# Changing a minibinder against CcmA, side chain by side chain

The binder covered a stretch of β-strands and connecting loops on CcmA, a Cytophagales protein involved in cell shape determination. Exposed backbone ran alongside hydrophobic and polar side chains on this surface. The 67-residue binder laid its own strand against one of the target's, with two helices nearby.

Target sequence: MFNKLEEKKSATEMVSSTNVISKETKIVGDIRAAGNIRIEGQLEGLVESKTKIVIGDSATIKGNLQSPEMEISGKVEGEVTCSGTLYLTKTAVILGNISTQKLVIENGATFNGDCRMDAKAGMNSKSGPHEEKSQKQLVSA

Starting binder: SSREYRQLFRHLLRMLRKNGKPKGVKQPEDNPDLIIIDFRLLSRRDLRRVMRAIQRDQRRQRRQQQQ

Predicted complex (target, then binder):
Amino acid sequence: MFNKLEEKKSATEMVSSTNVISKETKIVGDIRAAGNIRIEGQLEGLVESKTKIVIGDSATIKGNLQSPEMEISGKVEGEVTCSGTLYLTKTAVILGNISTQKLVIENGATFNGDCRMDAKAGMNSKSGPHEEKSQKQLVSA
Amino acid sequence: SSREYRQLFRHLLRMLRKNGKPKGVKQPEDNPDLIIIDFRLLSRRDLRRVMRAIQRDQRRQRRQQQQ
């Protein structure tokens, strides 16, 4: 199959697929990873993970977060887009908008902003049939 | 200074008491400080109620808290 790694790599990948930004680190820019991202420091920009983002209680994020799963204990100013489960611990402070399908809230968590579950799915551009007809009949007076 | 934070959780609790616990919302007995909302399991009506509880006073408090 593959003469290398993959497999044994599977176990190693799980261990090494976690990206940790330490408390003393500040990043201005974007982070995109297939594996988990854990931020204990500061970040300004976009954080995208294909698996999970964890924001520690000392962390401050200014910008956007995107991931299927998130656990937030720190401060986030911006947009949080979670396609699955968003867990807000008791120390979480979110200033901005949240989009998620499942929300877990601990007593103490702060959220100021709008929460959306299905911003684009609820509305559709599928009104084409009607538009098409209207368009042709615009001068139907 | 932390009053807005309590309103989020308490607002949800109040909504649950008034309307009952919809099929998408859980508050574990062994962890009463936790509320779990699965928006996919909510009816459209319950979804609107939950969203209102989440954001209603939050918008005002957000402005006061952060500016």

All structures and shifts in binding described here came from computation, not measurement. Each round altered the working design, the best binder up to that point.

## Round 1: isoleucine 54 to valine

Changing isoleucine 54 to valine, in the second helix, left predicted affinity about the same. The smaller side chain still packed against the target's Phe111 and also met Cys115, while the binder's Asp38 lost touch with the target's Lys102. Isoleucine stayed.

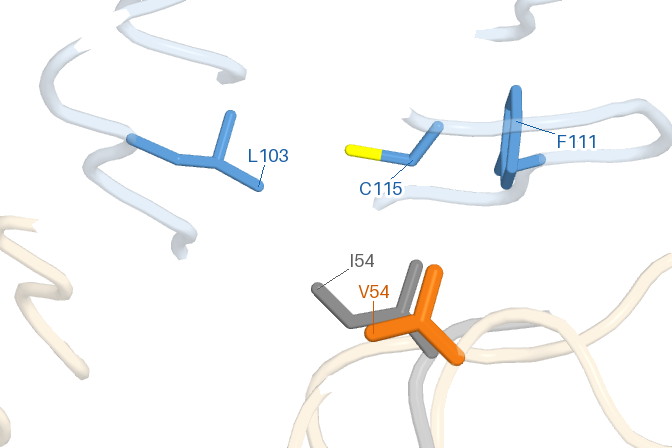
Isoleucine 54 to valine near Leu103, Phe111 and Cys115, with the old side chain gray, the new one orange and target residues blue. Each close-up shows one of several predicted models, with close polar atoms joined by dashes; a bond that most other predictions lack is treated as absent in the text.

## Round 2: isoleucine 35 to leucine, isoleucine 36 to valine

With leucine at 35 and valine at 36, the binder ranked lower. Both sat in its strand. Leu35 kept the backbone hydrogen bond to the target's Ile105, and Val36 touched Lys102 as well as Val104. Leucine suits strands less well than isoleucine, but neither change was tested alone, and both were dropped.

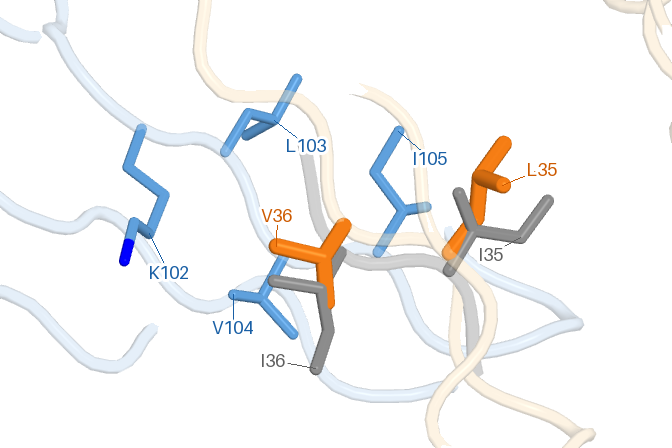
Isoleucine 35 to leucine and isoleucine 36 to valine, beside target residues Lys102 to Ile105.

## Round 3: leucine 13 to glutamine

Replacing leucine 13 with glutamine increased predicted affinity, and the change entered the working design. Neither residue at this first-helix position touched the target consistently. Elsewhere, the binder's Phe39 gained the target's Cys115, while Met51 lost Met117. These shifts offered no clear explanation.

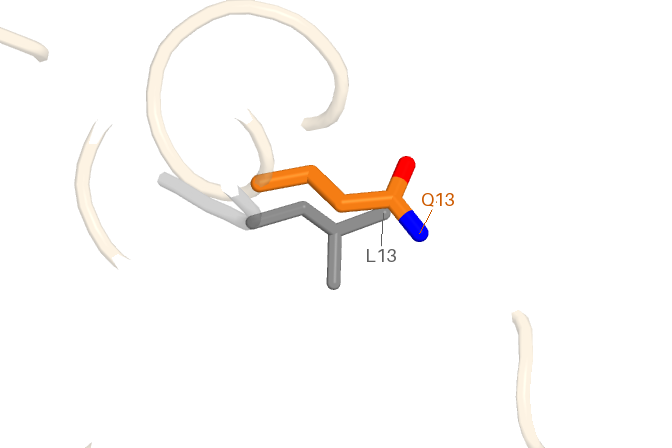
Leucine 13 to glutamine, with no target residue close enough to draw.

## Round 4: isoleucine 37 to lysine

Lysine in place of isoleucine 37 made the binder far less likely to bind, by the model, and was rejected. Isoleucine had paired its backbone with the target's Leu103; with lysine, no reliable bound arrangement emerged. A charge was probably hard to accommodate beside this hydrophobic surface.

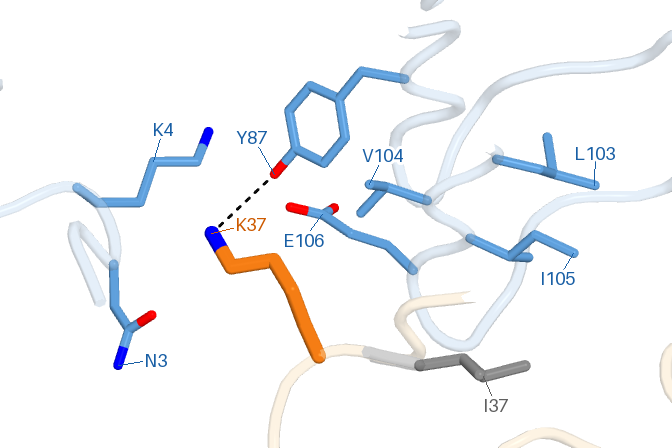
Isoleucine 37 to lysine, near the target's Tyr87 and Leu103 to Glu106.

## Round 5: isoleucine 37 to valine

Valine at position 37 was predicted to bind more weakly, so isoleucine remained. The backbone bond to the target's Leu103 survived, but the binder's Leu47 lost contact with the target's Met117. Removing a methyl group may have loosened the packing in this design.

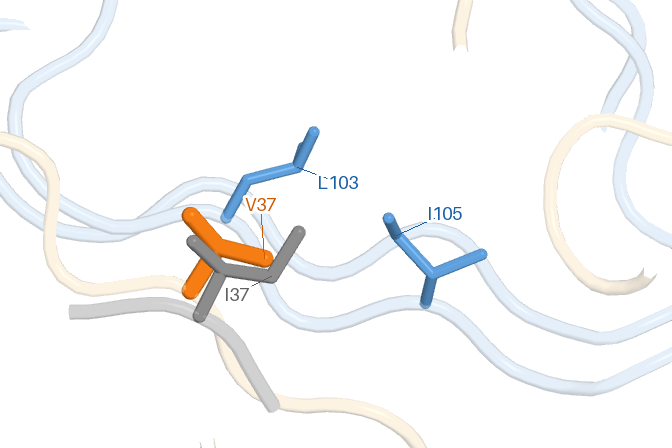
Isoleucine 37 to valine, beside the target's Leu103 and Ile105.

## Round 6: leucine 12 to arginine

Changing leucine 12 to arginine sharply decreased predicted affinity and was not kept. This first-helix leucine had only grazed the target's Ile105, and arginine found no lasting partner. The binder shifted, its Leu8 leaving the target's Ile105, Ala109 and Phe111. Leu12 may have mattered mainly to the binder's own packing.

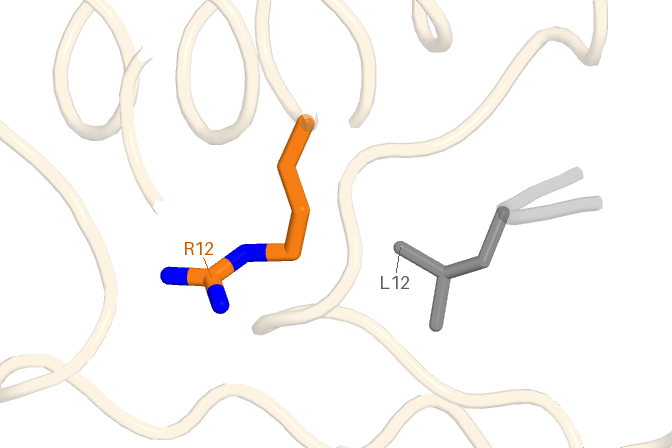
Leucine 12 to arginine, with the old binder overlaid on the new pose and no target residue near enough to draw.

## Round 7: aspartate 38 to lysine, methionine 51 to glutamine

Together, lysine at 38 and glutamine at 51 ranked far lower and were discarded. No dependable complex was predicted. Asp38, in the strand, had brushed the target's Gln101 and Lys102, while Met51, in the second helix, had rested on Cys115 and Arg116. Repulsion from Lys102, lost hydrophobic packing or both could have been responsible.

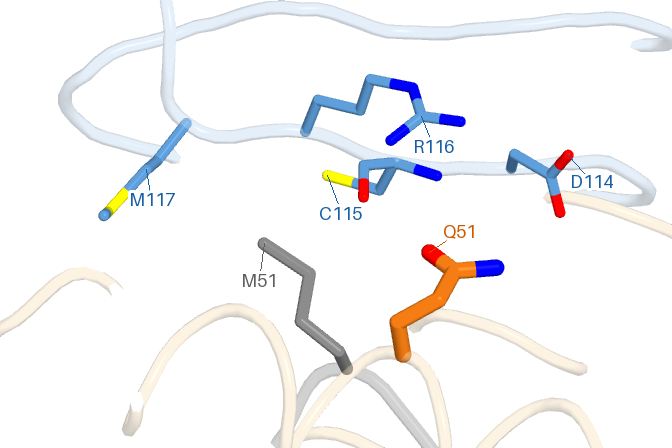
Methionine 51 to glutamine near the target's Asp114 to Met117, with the variant overlaid on the earlier pose.

## Round 8: proline 22 to glutamate, lysine 23 to glutamate

Glutamates at 22 and 23 were computed to be favorable, and both were carried forward. Neither loop position had a steady target contact before or after, so the effect was presumably indirect. The binder shifted: Ser1 hydrogen-bonded to the target's Asn107, and Tyr5 bonded to the Ile105 backbone and packed against Glu106. The binder's Leu8 lost the same contacts as in round 6, suggesting they were dispensable.

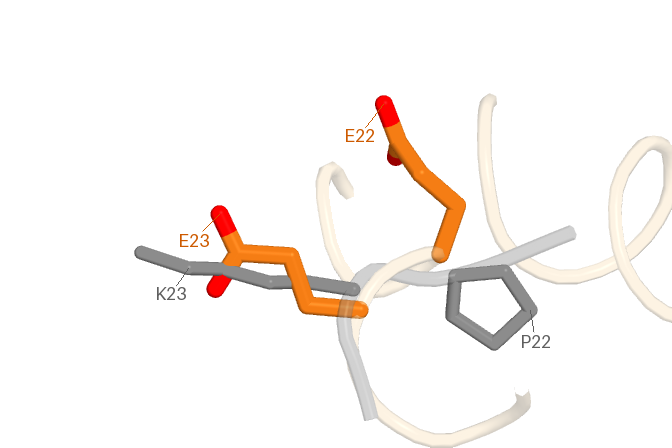
Proline 22 and lysine 23 to glutamate, with no target residue within drawing range.

## Round 9: glutamine 58 to methionine

With methionine replacing glutamine 58, the binder was predicted to bind more tightly and became the working design. From the second helix, glutamine had hydrogen-bonded to the backbone of the target's Ala109 and Phe111 and touched Thr110. Methionine instead packed against all of these and Ile105, which the binder's Ile37 now also reached. A flexible, nonpolar side chain apparently suited this patch better than an amide.

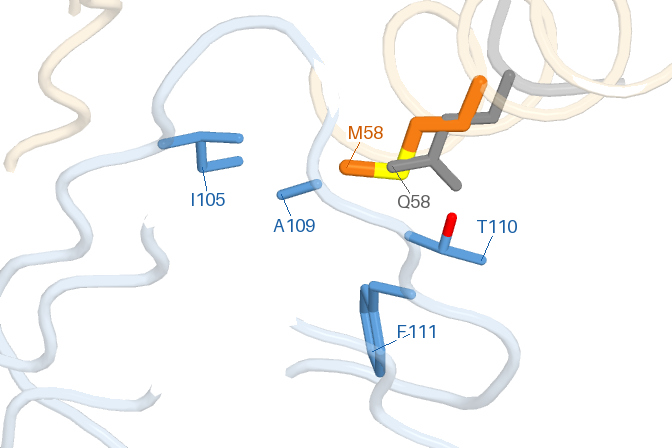
Glutamine 58 to methionine, among the target's Ile105, Ala109, Thr110 and Phe111.

## Round 10: tyrosine 5 to glutamate

Changing tyrosine 5 to glutamate, in the first helix, decreased predicted affinity, and tyrosine was retained. Glutamate still touched the target's Asn107 but lost the bond to Ile105 and the packing on Glu106, whose negative charge may have repelled it. The binder's Ser1 and Asp33 each lost a hydrogen bond to Asn107.

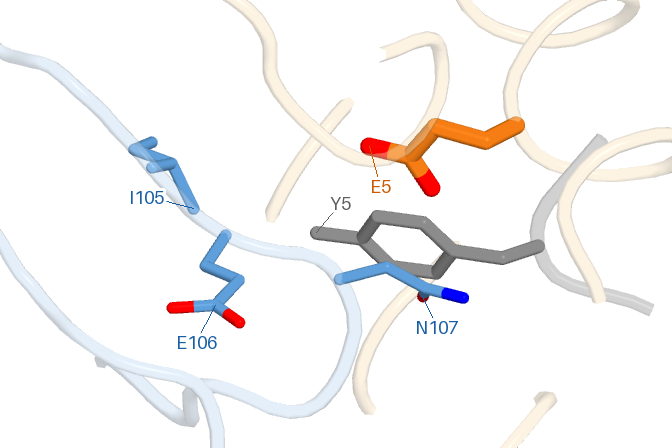
Tyrosine 5 to glutamate, beside the target's Ile105, Glu106 and Asn107.

## Round 11: arginine 40 to tryptophan, methionine 58 to threonine

Tryptophan at 40 with threonine at 58 ranked far lower, and neither was kept. In the loop after the strand, Trp40 removed a positive charge near the target's Lys102 and hydrogen-bonded to Gln101, but lost Met117. Thr58 reached only Thr110, probably being too short to cover methionine's patch. Either change could have contributed.

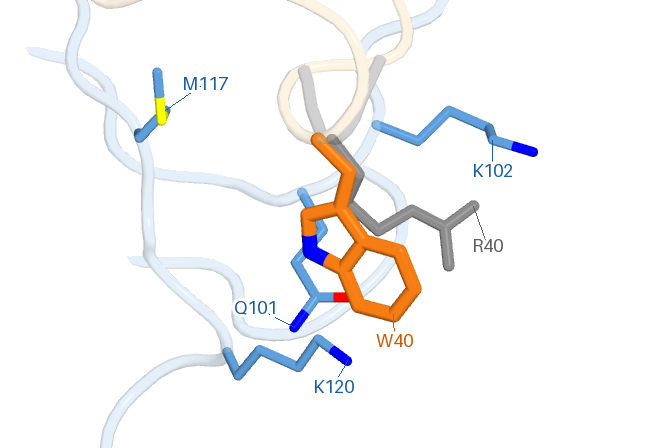
Arginine 40 to tryptophan, near the target's Gln101, Lys102 and Met117.

## Round 12: tyrosine 5 to threonine, isoleucine 35 to glycine

Combining threonine at 5 with glycine at 35 was computed to be strongly unfavorable, so both were set aside. Thr5 hydrogen-bonded to the target's Asn107 but no longer reached Ile105 or Glu106. Gly35 kept its backbone bond to Ile105, though glycine's flexibility may have weakened the strand. The binder's Asp33 and Gln61 each lost a bond to Asn107.

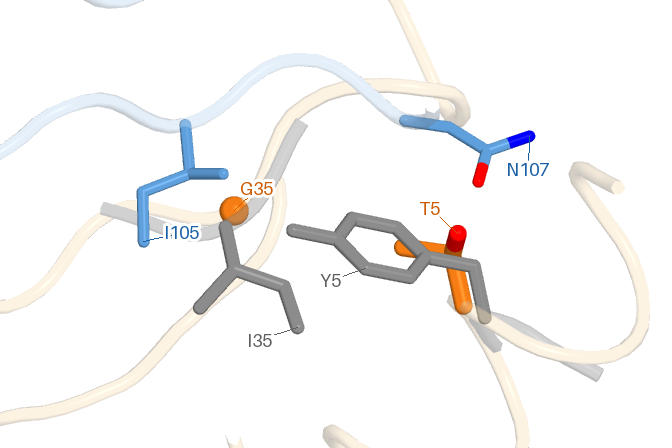
Tyrosine 5 to threonine and isoleucine 35 to glycine near the target's Ile105 and Asn107, with the old binder overlaid on the new pose.

## Round 13: aspartate 33 to leucine, arginine 40 to leucine

Leucines at 33 and 40 left the binder much less likely to bind, by the model, and were rejected. In the loop before the strand, Leu33 kept the backbone bond to the target's Asn107 but could not supply aspartate's side-chain bond. Leu40 retained the target's Gln101 and lost Met117. A new salt bridge from the binder's Arg48 to the target's Asp114 evidently did not compensate.

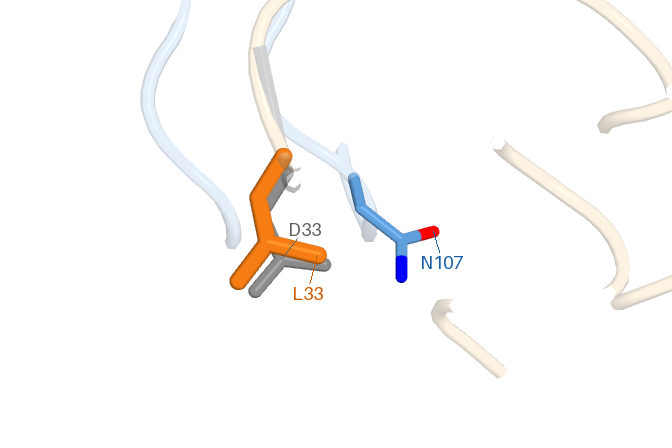
Aspartate 33 to leucine, beside the target's Asn107.

## Round 14: arginine 40 to tryptophan, methionine 58 to leucine

Predicted affinity decreased with tryptophan at 40 and leucine at 58, and the working design stood. Trp40 again lost the target's Met117. Leu58 packed against Asn107 and Ala109, missing Ile105, Thr110 and Phe111. The drop was smaller than in round 11, suggesting that, alongside Trp40, leucine served better than threonine.

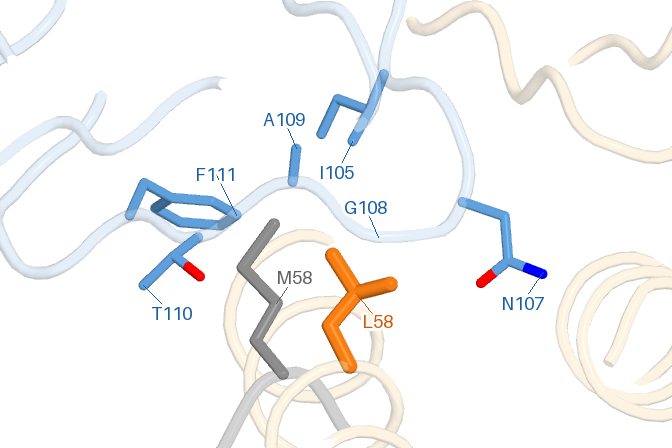
Methionine 58 to leucine, near the target's Ile105 and Asn107 to Phe111.

## Round 15: isoleucine 37 to valine

Retried in the current working design, valine at 37 ranked about the same and was not adopted. It held the backbone bond to the target's Leu103 but lost isoleucine's packing on Leu103 and Ile105. The contrast with round 5 suggested that the cost depended on the rest of the binder.

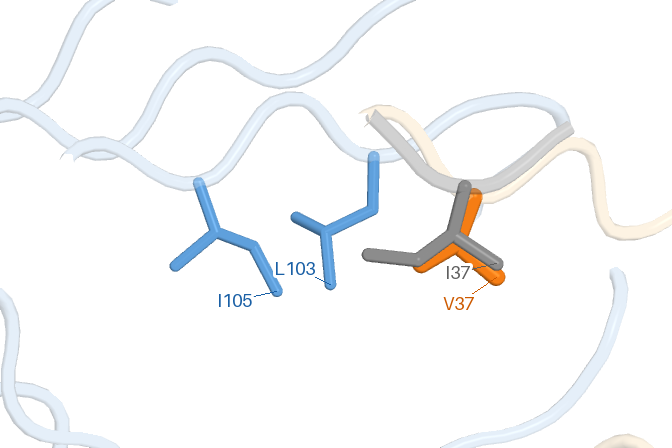
Isoleucine 37 to valine, with the target's Leu103 and Ile105.

## Round 16: arginine 62 to glutamate

Changing arginine 62 to glutamate left predicted binding essentially unchanged, and arginine stayed. Packing against the target's Thr110 gave way to a hydrogen bond with it. This site, late in the second helix, seemed to accept either charge.

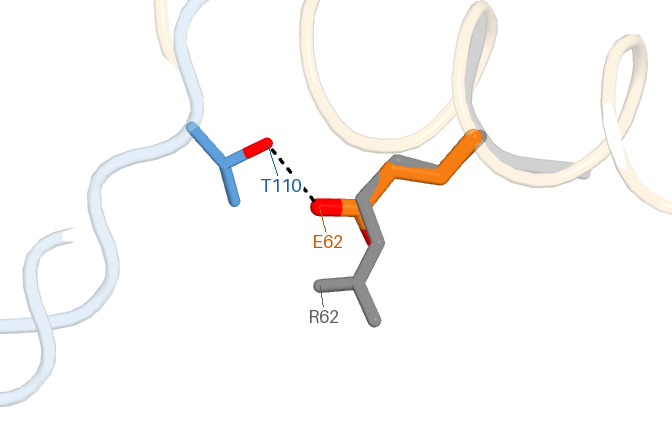
Arginine 62 to glutamate beside the target's Thr110, with the old binder overlaid on the new pose.

## Round 17: isoleucine 35 to lysine

Lysine at 35 was predicted to weaken binding and was dropped. The backbone bond to the target's Ile105 persisted, but the binder's Ser1 and Asp33 each lost a bond to Asn107, and Tyr5 left Glu106. Isoleucine may have helped hold these binder residues in place.

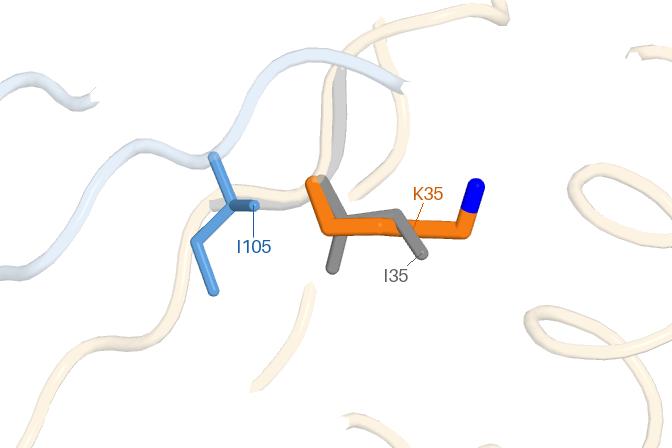
Isoleucine 35 to lysine, beside the target's Ile105.

## The resulting design

The best design came from round 9 and carried Gln13, Glu22, Glu23 and Met58. It ranked far higher than the start, with a confidently predicted interface.

Final binder: SSREYRQLFRHLQRMLRKNGKEEGVKQPEDNPDLIIIDFRLLSRRDLRRVMRAIQRDMRRQRRQQQQ

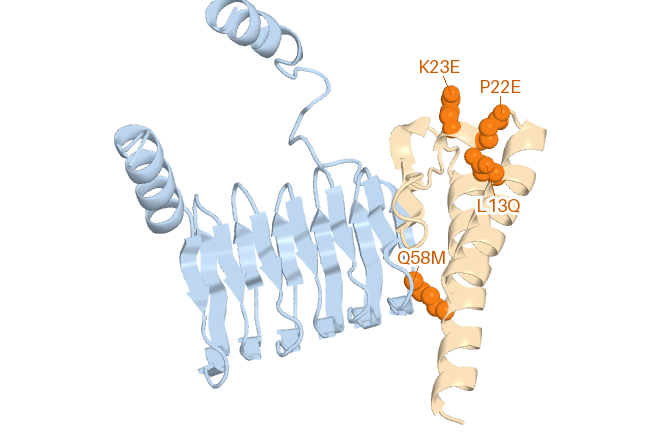
The final complex, with the target pale blue, the binder pale orange and side chains that differ from the start as orange spheres.

## What this target wants from a binder

The predictions favored a binder strand paired with the backbone of the target's Leu103 and Ile105, with isoleucine at binder positions 35 and 37. Valine at 37 was tolerated in only one setting. Lysine at either position was unfavorable, and leucine or glycine at 35 lost ground in combination with other changes.

Hydrophobic binder residues covered the adjoining surface. Methionine at 58 spanned the target's Ile105, Ala109, Thr110 and Phe111, while Phe39 and Met51 lay against Leu103 and Cys115. Around the target's Asn107, the predictions favored tyrosine at binder position 5 and a hydrogen-bonding side chain such as Asp33. Every variant that replaced Arg40 ranked lower, though each carried another change.

Away from direct contact, the predictions favored glutamine at 13 and the glutamate pair at 22 and 23, and argued against arginine at 12.